# A minibinder interface on a bacterial rhamnosyltransferase

The target was dTDP-Rha:alpha-D-GlcNAc-pyrophosphate polyprenol, alpha-3-L-rhamnosyltransferase, from Gammaproteobacteria.

Target sequence: MIYISIINHNHDELLVRNKELVTIALTYTVIIKSNTKASAALTEFAKRCNILLLDEHHQLGFGENNNYVFEYVKRTATINEEDYFLVMNPDITITLAALSQLESHARRLGSDIYTINLFHDDAFSIPELSIKSFPLLSGPFKGLISRKKRSDAYNKAAIDAPCDVDWAAGSFLLFDITVFESLGGFDKKYFMYFEDVDICKRAHNHNYRLTYLPDIKAVHKGAYANRKIFSKHFWWYVKSYLTYHLSTLTTR

Starting binder sequence: ELSPEEQAFGENVAAKEERQVATGTGLSPEDQEAAREAKRRLRAERQAASPAGREARRAERPLVLVPTEDVDHLSGLERLFRYLNNNYMRQHPW

Predicted structure:
Amino acid sequence: MIYISIINHNHDELLVRNKELVTIALTYTVIIKSNTKASAALTEFAKRCNILLLDEHHQLGFGENNNYVFEYVKRTATINEEDYFLVMNPDITITLAALSQLESHARRLGSDIYTINLFHDDAFSIPELSIKSFPLLSGPFKGLISRKKRSDAYNKAAIDAPCDVDWAAGSFLLFDITVFESLGGFDKKYFMYFEDVDICKRAHNHNYRLTYLPDIKAVHKGAYANRKIFSKHFWWYVKSYLTYHLSTLTTR
Amino acid sequence: ELSPEEQAFGENVAAKEERQVATGTGLSPEDQEAAREAKRRLRAERQAASPAGREARRAERPLVLVPTEDVDHLSGLERLFRYLNNNYMRQHPW
Repeated sequence: MIYISIINHNHDELLVRNKELVTIALTYTVIIKSNTKASAALTEFAKRCNILLLDEHHQLGFGENNNYVFEYVKRTATINEEDYFLVMNPDITITLAALSQLESHARRLGSDIYTINLFHDDAFSIPELSIKSFPLLSGPFKGLISRKKRSDAYNKAAIDAPCDVDWAAGSFLLFDITVFESLGGFDKKYFMYFEDVDICKRAHNHNYRLTYLPDIKAVHKGAYANRKIFSKHFWWYVKSYLTYHLSTLTTR
Repeated sequence: ELSPEEQAFGENVAAKEERQVATGTGLSPEDQEAAREAKRRLRAERQAASPAGREARRAERPLVLVPTEDVDHLSGLERLFRYLNNNYMRQHPW
């Protein structure tokens, strides 16, 4: 079984309009954990489509929400060693055909964590820079000093076959369910940002592989573009950045 | 003790798994066991690798980073925020 964890934070209308979830829920197990009060429309949608809606424990961090879903699944279902746990953003559109192809690749490759080729558009013409090298402590400061800045993101145009990457955005991460449990899920010290970097770094330190699958394509329109400087999002980043680099000084 | 809703969820998952096997869309129990054993072996081989071997596997792939963005027209704080937004913030759901 693939257990699909989707965290709602005011995405109710977007989720209700996602026709692919209806088809996916016939084959796979879809769980929506609501971090905000779920609308009546979302509640009715989930009930109609046989999607589990967990409308409880609001205002948690991204990682803690997904851990809550994982613990719910462990308590309520018989978990098998061949099962997967998928962390997927609510604004991703993926077909059942693409998910079935992903499952087939995962079972053939026998890697530990998988990510896919995300695009900003339905035509698959504008790739999202979702696969990256691990951040250096100096990374943010190079932008202050250097006139030329490097992205931490890998160039997808240069990748035509499955390959291992350092980390990928928490927008789409397919875990071997035993690997997610072995890592202890996301570290709840990260309210926002770096929870995905951290789990991938811990996976790397335990010699687990994160494999990028370029042939599996989905849409991630990225509705939360262009945060303001000195917003709460900037201070969340600063706190998480310091937490991450301090945590890398210890064995995890 | 599980609630009625929690019990129904577990039963629904089990029913989906049974349909997948019956329709040939899932692995048979024998094929599942073979897949588990192959996965355990591959993982054990990777886990036995030295720290140098882990670093060498990470370095063996000639992954090319996205070309440098020209940010000469931006202030230092604007450059920092552009880096943070492009690499971390845009991809989060809220």

All structures and binding outcomes described here were predicted by computation, not measured.

## Helix 1 and the loops

The first candidate carried the binder swaps Q20R/L65A, and computed binding went up. In helix 1, Q20 had hydrogen-bonded to the backbone of target T27. Arginine lay against target M1, T27 and Y28 and formed a salt bridge with E103, despite the nearby positive charge of R107. In a binder loop, alanine at 65 gave up leucine's contact with target Y154. The new charge pair plausibly outweighed that loss, although neither swap was tested alone. This candidate became the parent.

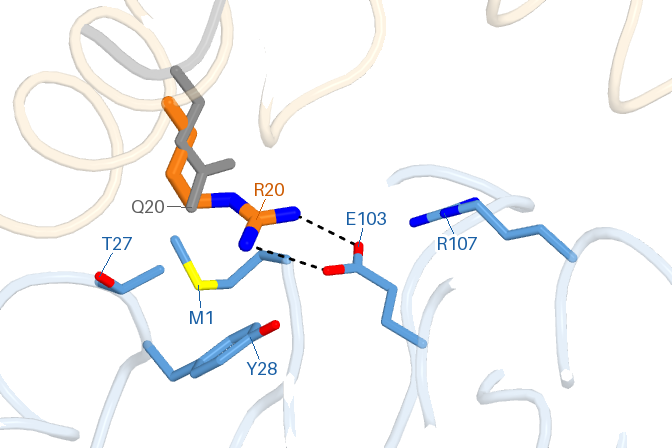
Q20R, with the old side chain in gray, the new one in orange, and target M1, T27, Y28, E103 and R107 in blue. Only one of the repeated predictions is pictured each time, with dashes for its possible hydrogen bonds; the description keeps to bonds found in a majority of the models.

T25L left computed binding about level. The loop threonine only grazed target E103, and leucine only grazed T27 and E103, so the larger hydrophobic group apparently found little surface to bury. The parent was kept.

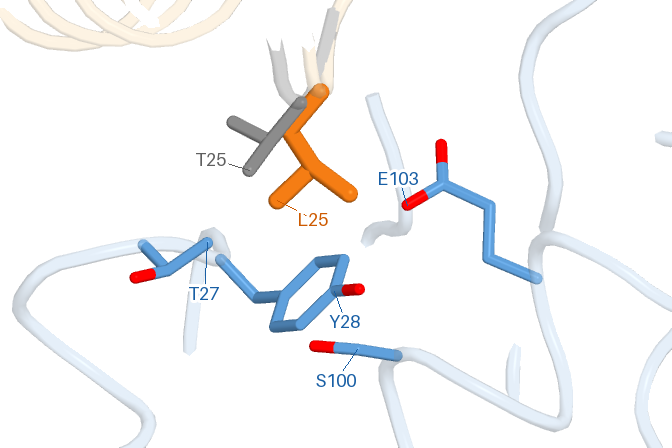
T25L beside target T27, Y28, S100 and E103.

## Helices 3 and 4

L80A/F81E was predicted neither to stabilize nor to destabilize the complex, and was not carried forward. In helix 4, alanine at 80 kept leucine's contact with target L144 but lost P140. F81 had rested against target R227, K228, I229 and F234; glutamate retained K228 and I229 and hydrogen-bonded to the I229 backbone. That bond may have offset some lost packing.

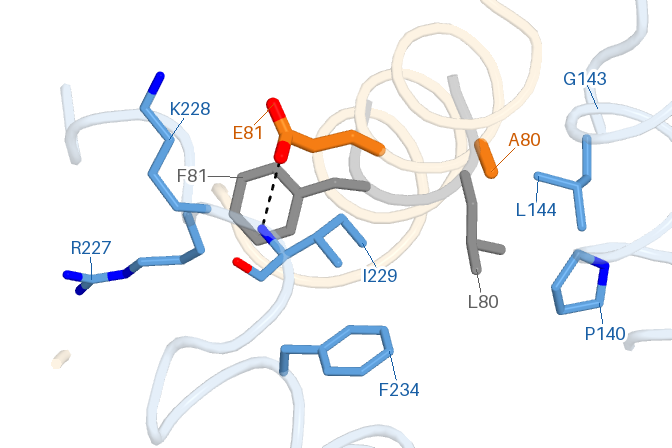
L80A/F81E with target P140, L144, R227, K228, I229 and F234.

With R54Q/F81E, computed binding held steady and the parent stayed. In helix 3, glutamine reduced R54's hydrogen bond with target N207 to a glancing contact, while E81 again traded aromatic packing for a bond to the target I229 backbone. Neither original side chain appeared essential.

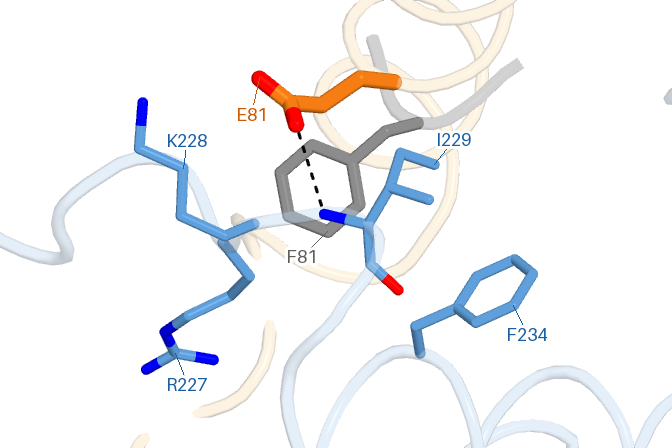
F81E near target R227, K228, I229 and F234.

## Helices 1 and 2

Q32I/K39I was predicted to destabilize the complex severely and was rejected. In helix 2, Q32 had lain against target E82, while K39 formed a salt bridge with target D176 and a hydrogen bond to the E81 backbone. Neither isoleucine held a lasting contact. A branched hydrocarbon offers an acidic surface neither charge nor hydrogen bonds, which probably explained the drop, though each swap's share was unresolved.

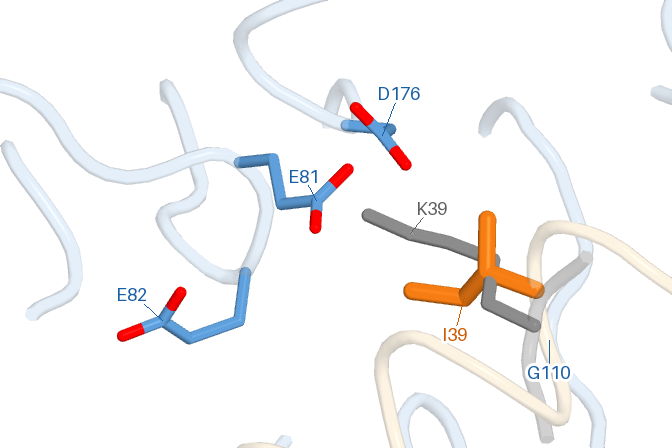
K39I with target E81, E82, G110 and D176.

K16R made no appreciable difference to computed binding. Both side chains reached from helix 1 across target M1, L26, T27 and Y28 and bonded to the A25 backbone. Arginine exchanged a hydrogen bond to the target Y28 backbone for one to T29, seemingly an even trade between long, basic donors. The parent kept lysine.

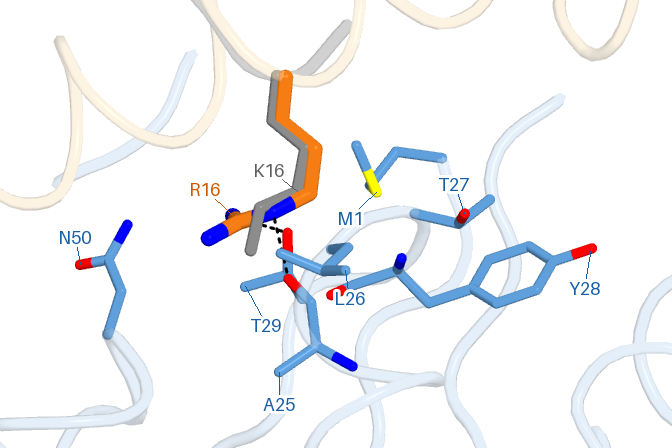
K16R among target M1, A25, L26, T27, Y28 and T29.

## Helix 4 and the binder's aromatic contacts

Computed binding was essentially unchanged by P67S/F81E, which was set aside. Proline and serine at loop position 67 each merely brushed target K149, and E81 again bonded to the target I229 backbone while losing R227 and F234. F81E was never tested alone, but its neutral showing with different partners suggested that the ring was dispensable.

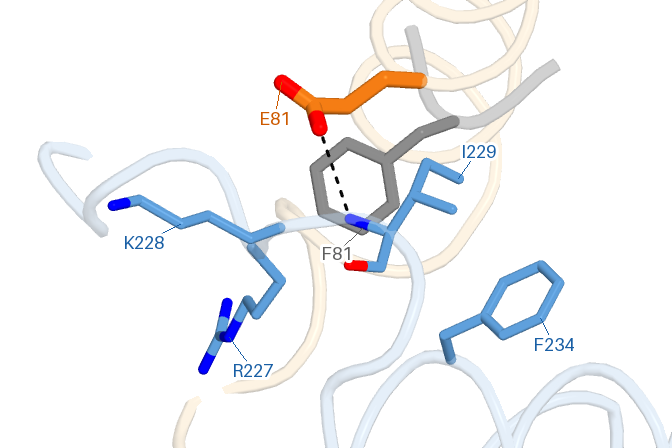
F81E alongside target R227, K228, I229 and F234.

F9V/Y83E roughly matched the parent in computed binding and did not replace it. Valine in helix 1 kept target L52, Y72 and T76 but no longer reached T29 or I31. In helix 4, Y83 had covered target G139 and P140 and hydrogen-bonded to D152, whereas glutamate only skimmed K149. New contacts elsewhere, including a backbone hydrogen bond between binder G10 and target T76, may have compensated.

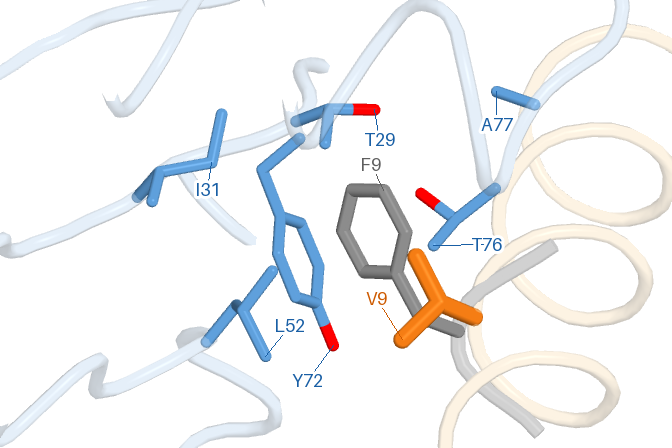
F9V with target T29, I31, L52, Y72 and T76.

For N85L, computed binding went neither up nor down. The helix 4 asparagine had sat loosely near target A225, N226, R227 and Y237, and leucine settled against R227. The closer contact brought no evident benefit, so N85 remained.

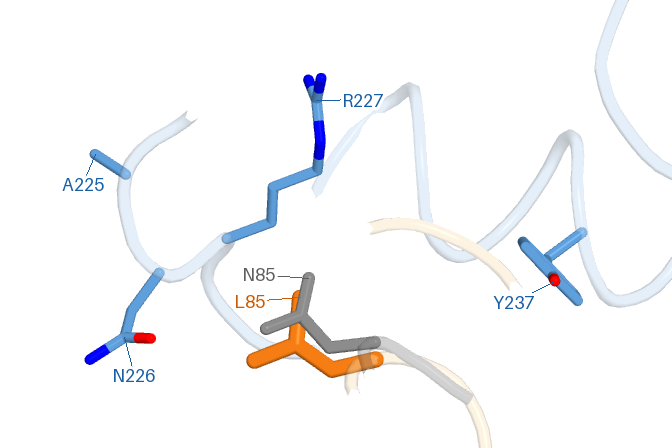
N85L near target A225, N226, R227 and Y237.

## The target loops around N207 and R147

S50G was predicted to stabilize the complex and gave the new parent. Serine, in the loop between binder helices 2 and 3, had no persistent target contact, and glycine scarcely reached target N207. Nearby, the binder R46 backbone gained a hydrogen bond to N207, and binder R54 met target H204, while some other contacts lapsed. Glycine permits backbone angles that other residues disfavor, so it may have helped the flanking helices settle.

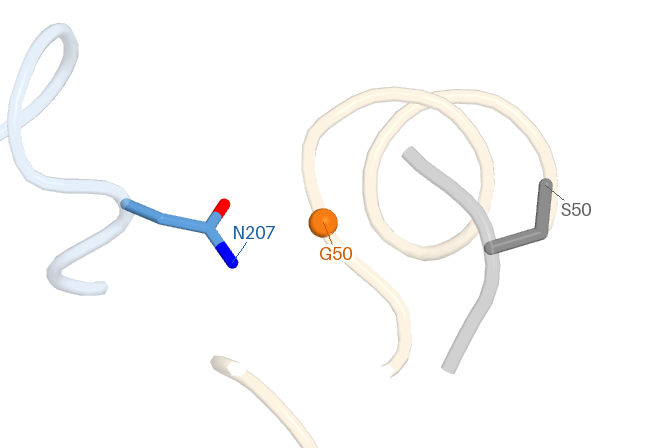
S50G beside target N207, with the old binder laid onto the new pose.

R79D had little effect on computed binding and was not retained. The helix 4 arginine had contacted target G143 and R147 and bonded to the S146 backbone; aspartate held none of these. Those interactions apparently contributed little on balance.

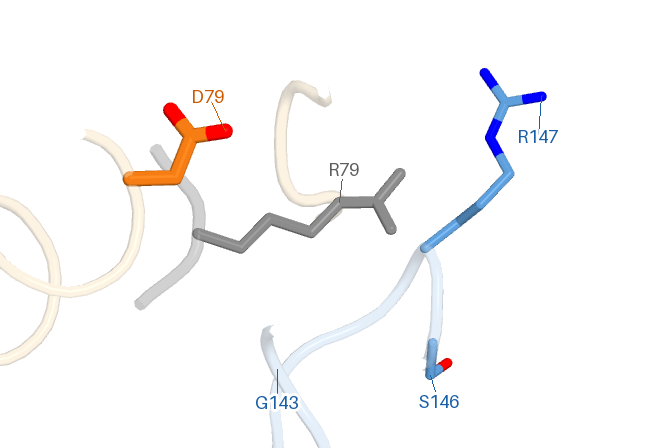
R79D with target G143, S146 and R147.

## The target's N-terminal region and acidic patch

Computed binding went down with V13L/Q47F, and the parent stood. In helix 1, leucine added target M1 and A77 to valine's contact with Y3. In helix 2, phenylalanine leaned on target N207 and Y208 but could not reproduce glutamine's hydrogen bonds to the H206 and N207 backbones. Losing those bonds was a plausible cause, though crowding at position 13 could not be excluded.

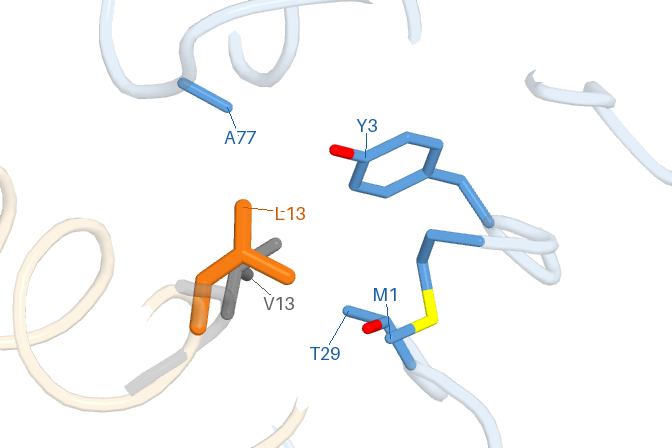
V13L among target M1, Y3, T29 and A77.

The candidate K16Y/P51N was predicted to destabilize the complex and was dropped. Tyrosine preserved much of lysine's packing and bonded to target N50, but lost the positive charge and the bond to the target Y28 backbone. At the start of helix 3, asparagine lost proline's faint contact with target N207 and removed its backbone restraint. The contacts did not reveal which swap was responsible.

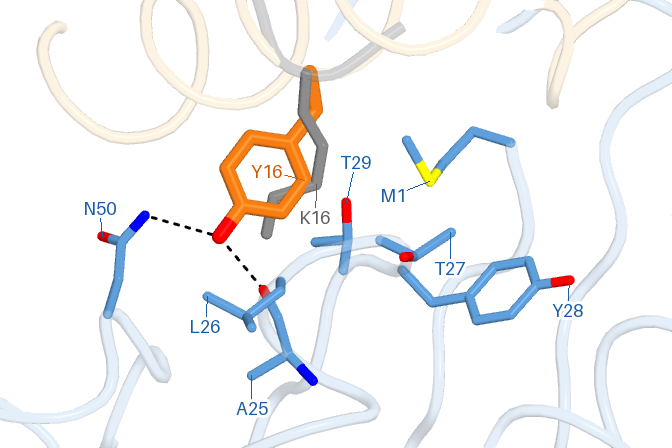
K16Y with target M1, A25, L26, T27, Y28 and N50.

R43N sent computed binding down. From helix 2, arginine had formed salt bridges with target D112 and D176, whereas the shorter, neutral asparagine made only marginal contact with G110 and D112. This single swap suggested that the acidic patch rewarded reach and positive charge, and the parent kept R43.

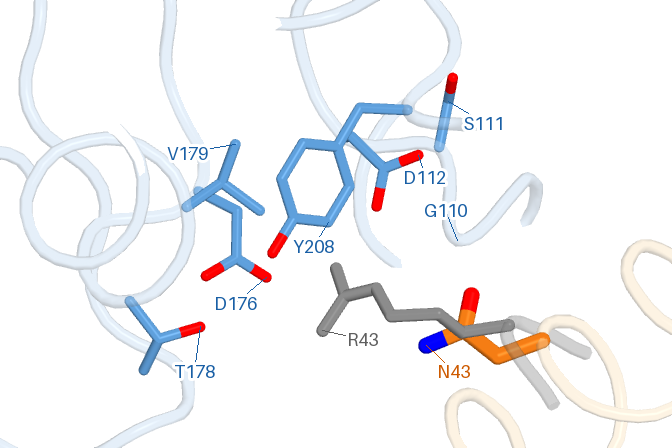
R43N near target G110, D112, D176, T178 and Y208.

## Helix 4 beside target K149

With N86D, computed binding went up, and the swap was kept. Asparagine had hovered at the edge of target K132 and K149. Aspartate, similar in size but negatively charged, lay against K149 and formed a salt bridge with it. That pairing likely accounted for the gain, even though binder R82 also brought a positive charge close to the same lysine.

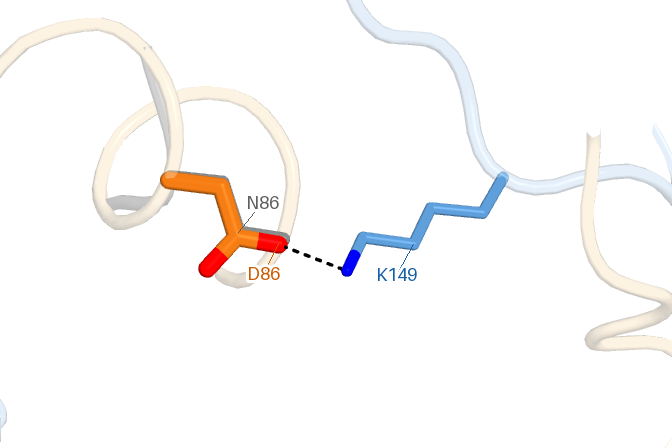
N86D beside target K149.

## The whole interface

The best design combined Q20R/S50G/L65A/N86D, and its computed binding stood far above that of the starting binder.

Final binder sequence: ELSPEEQAFGENVAAKEERRVATGTGLSPEDQEAAREAKRRLRAERQAAGPAGREARRAERPLVAVPTEDVDHLSGLERLFRYLNDNYMRQHPW

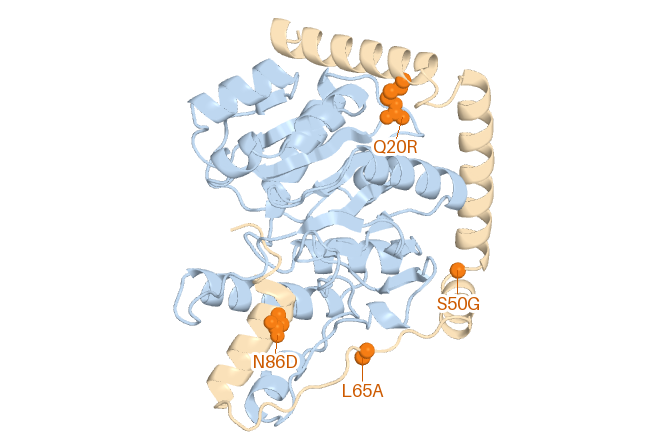
The final complex, with the target in pale blue, the binder in pale orange, and the side chains that differ from the start as orange spheres.

The predictions favored complementary charges: long, basic side chains at binder 43 and probably 39 for the target's D112 and D176, and aspartate at binder 86 for target K149. Arginine at binder 20, facing target E103, was favored in combination with L65A. Glycine suited the loop at binder 50, and either lysine or arginine served at 16. Less certainly, the predictions favored a compact side chain at 13 and a hydrogen-bond donor at 47.

Binder L63 and V66, along with L84, Y88, M89 and the tail from Q91 to W94, made extensive modelled contacts but were never varied, so their preferences remained unknown. Binder positions 9, 25, 54, 67, 79, 80, 81, 83 and 85 tolerated the swaps tried without a predicted gain. Added hydrophobic bulk brought no evident advantage, and the predictions weighed most heavily against replacing the charged and polar side chains of helix 2 with shorter or nonpolar ones.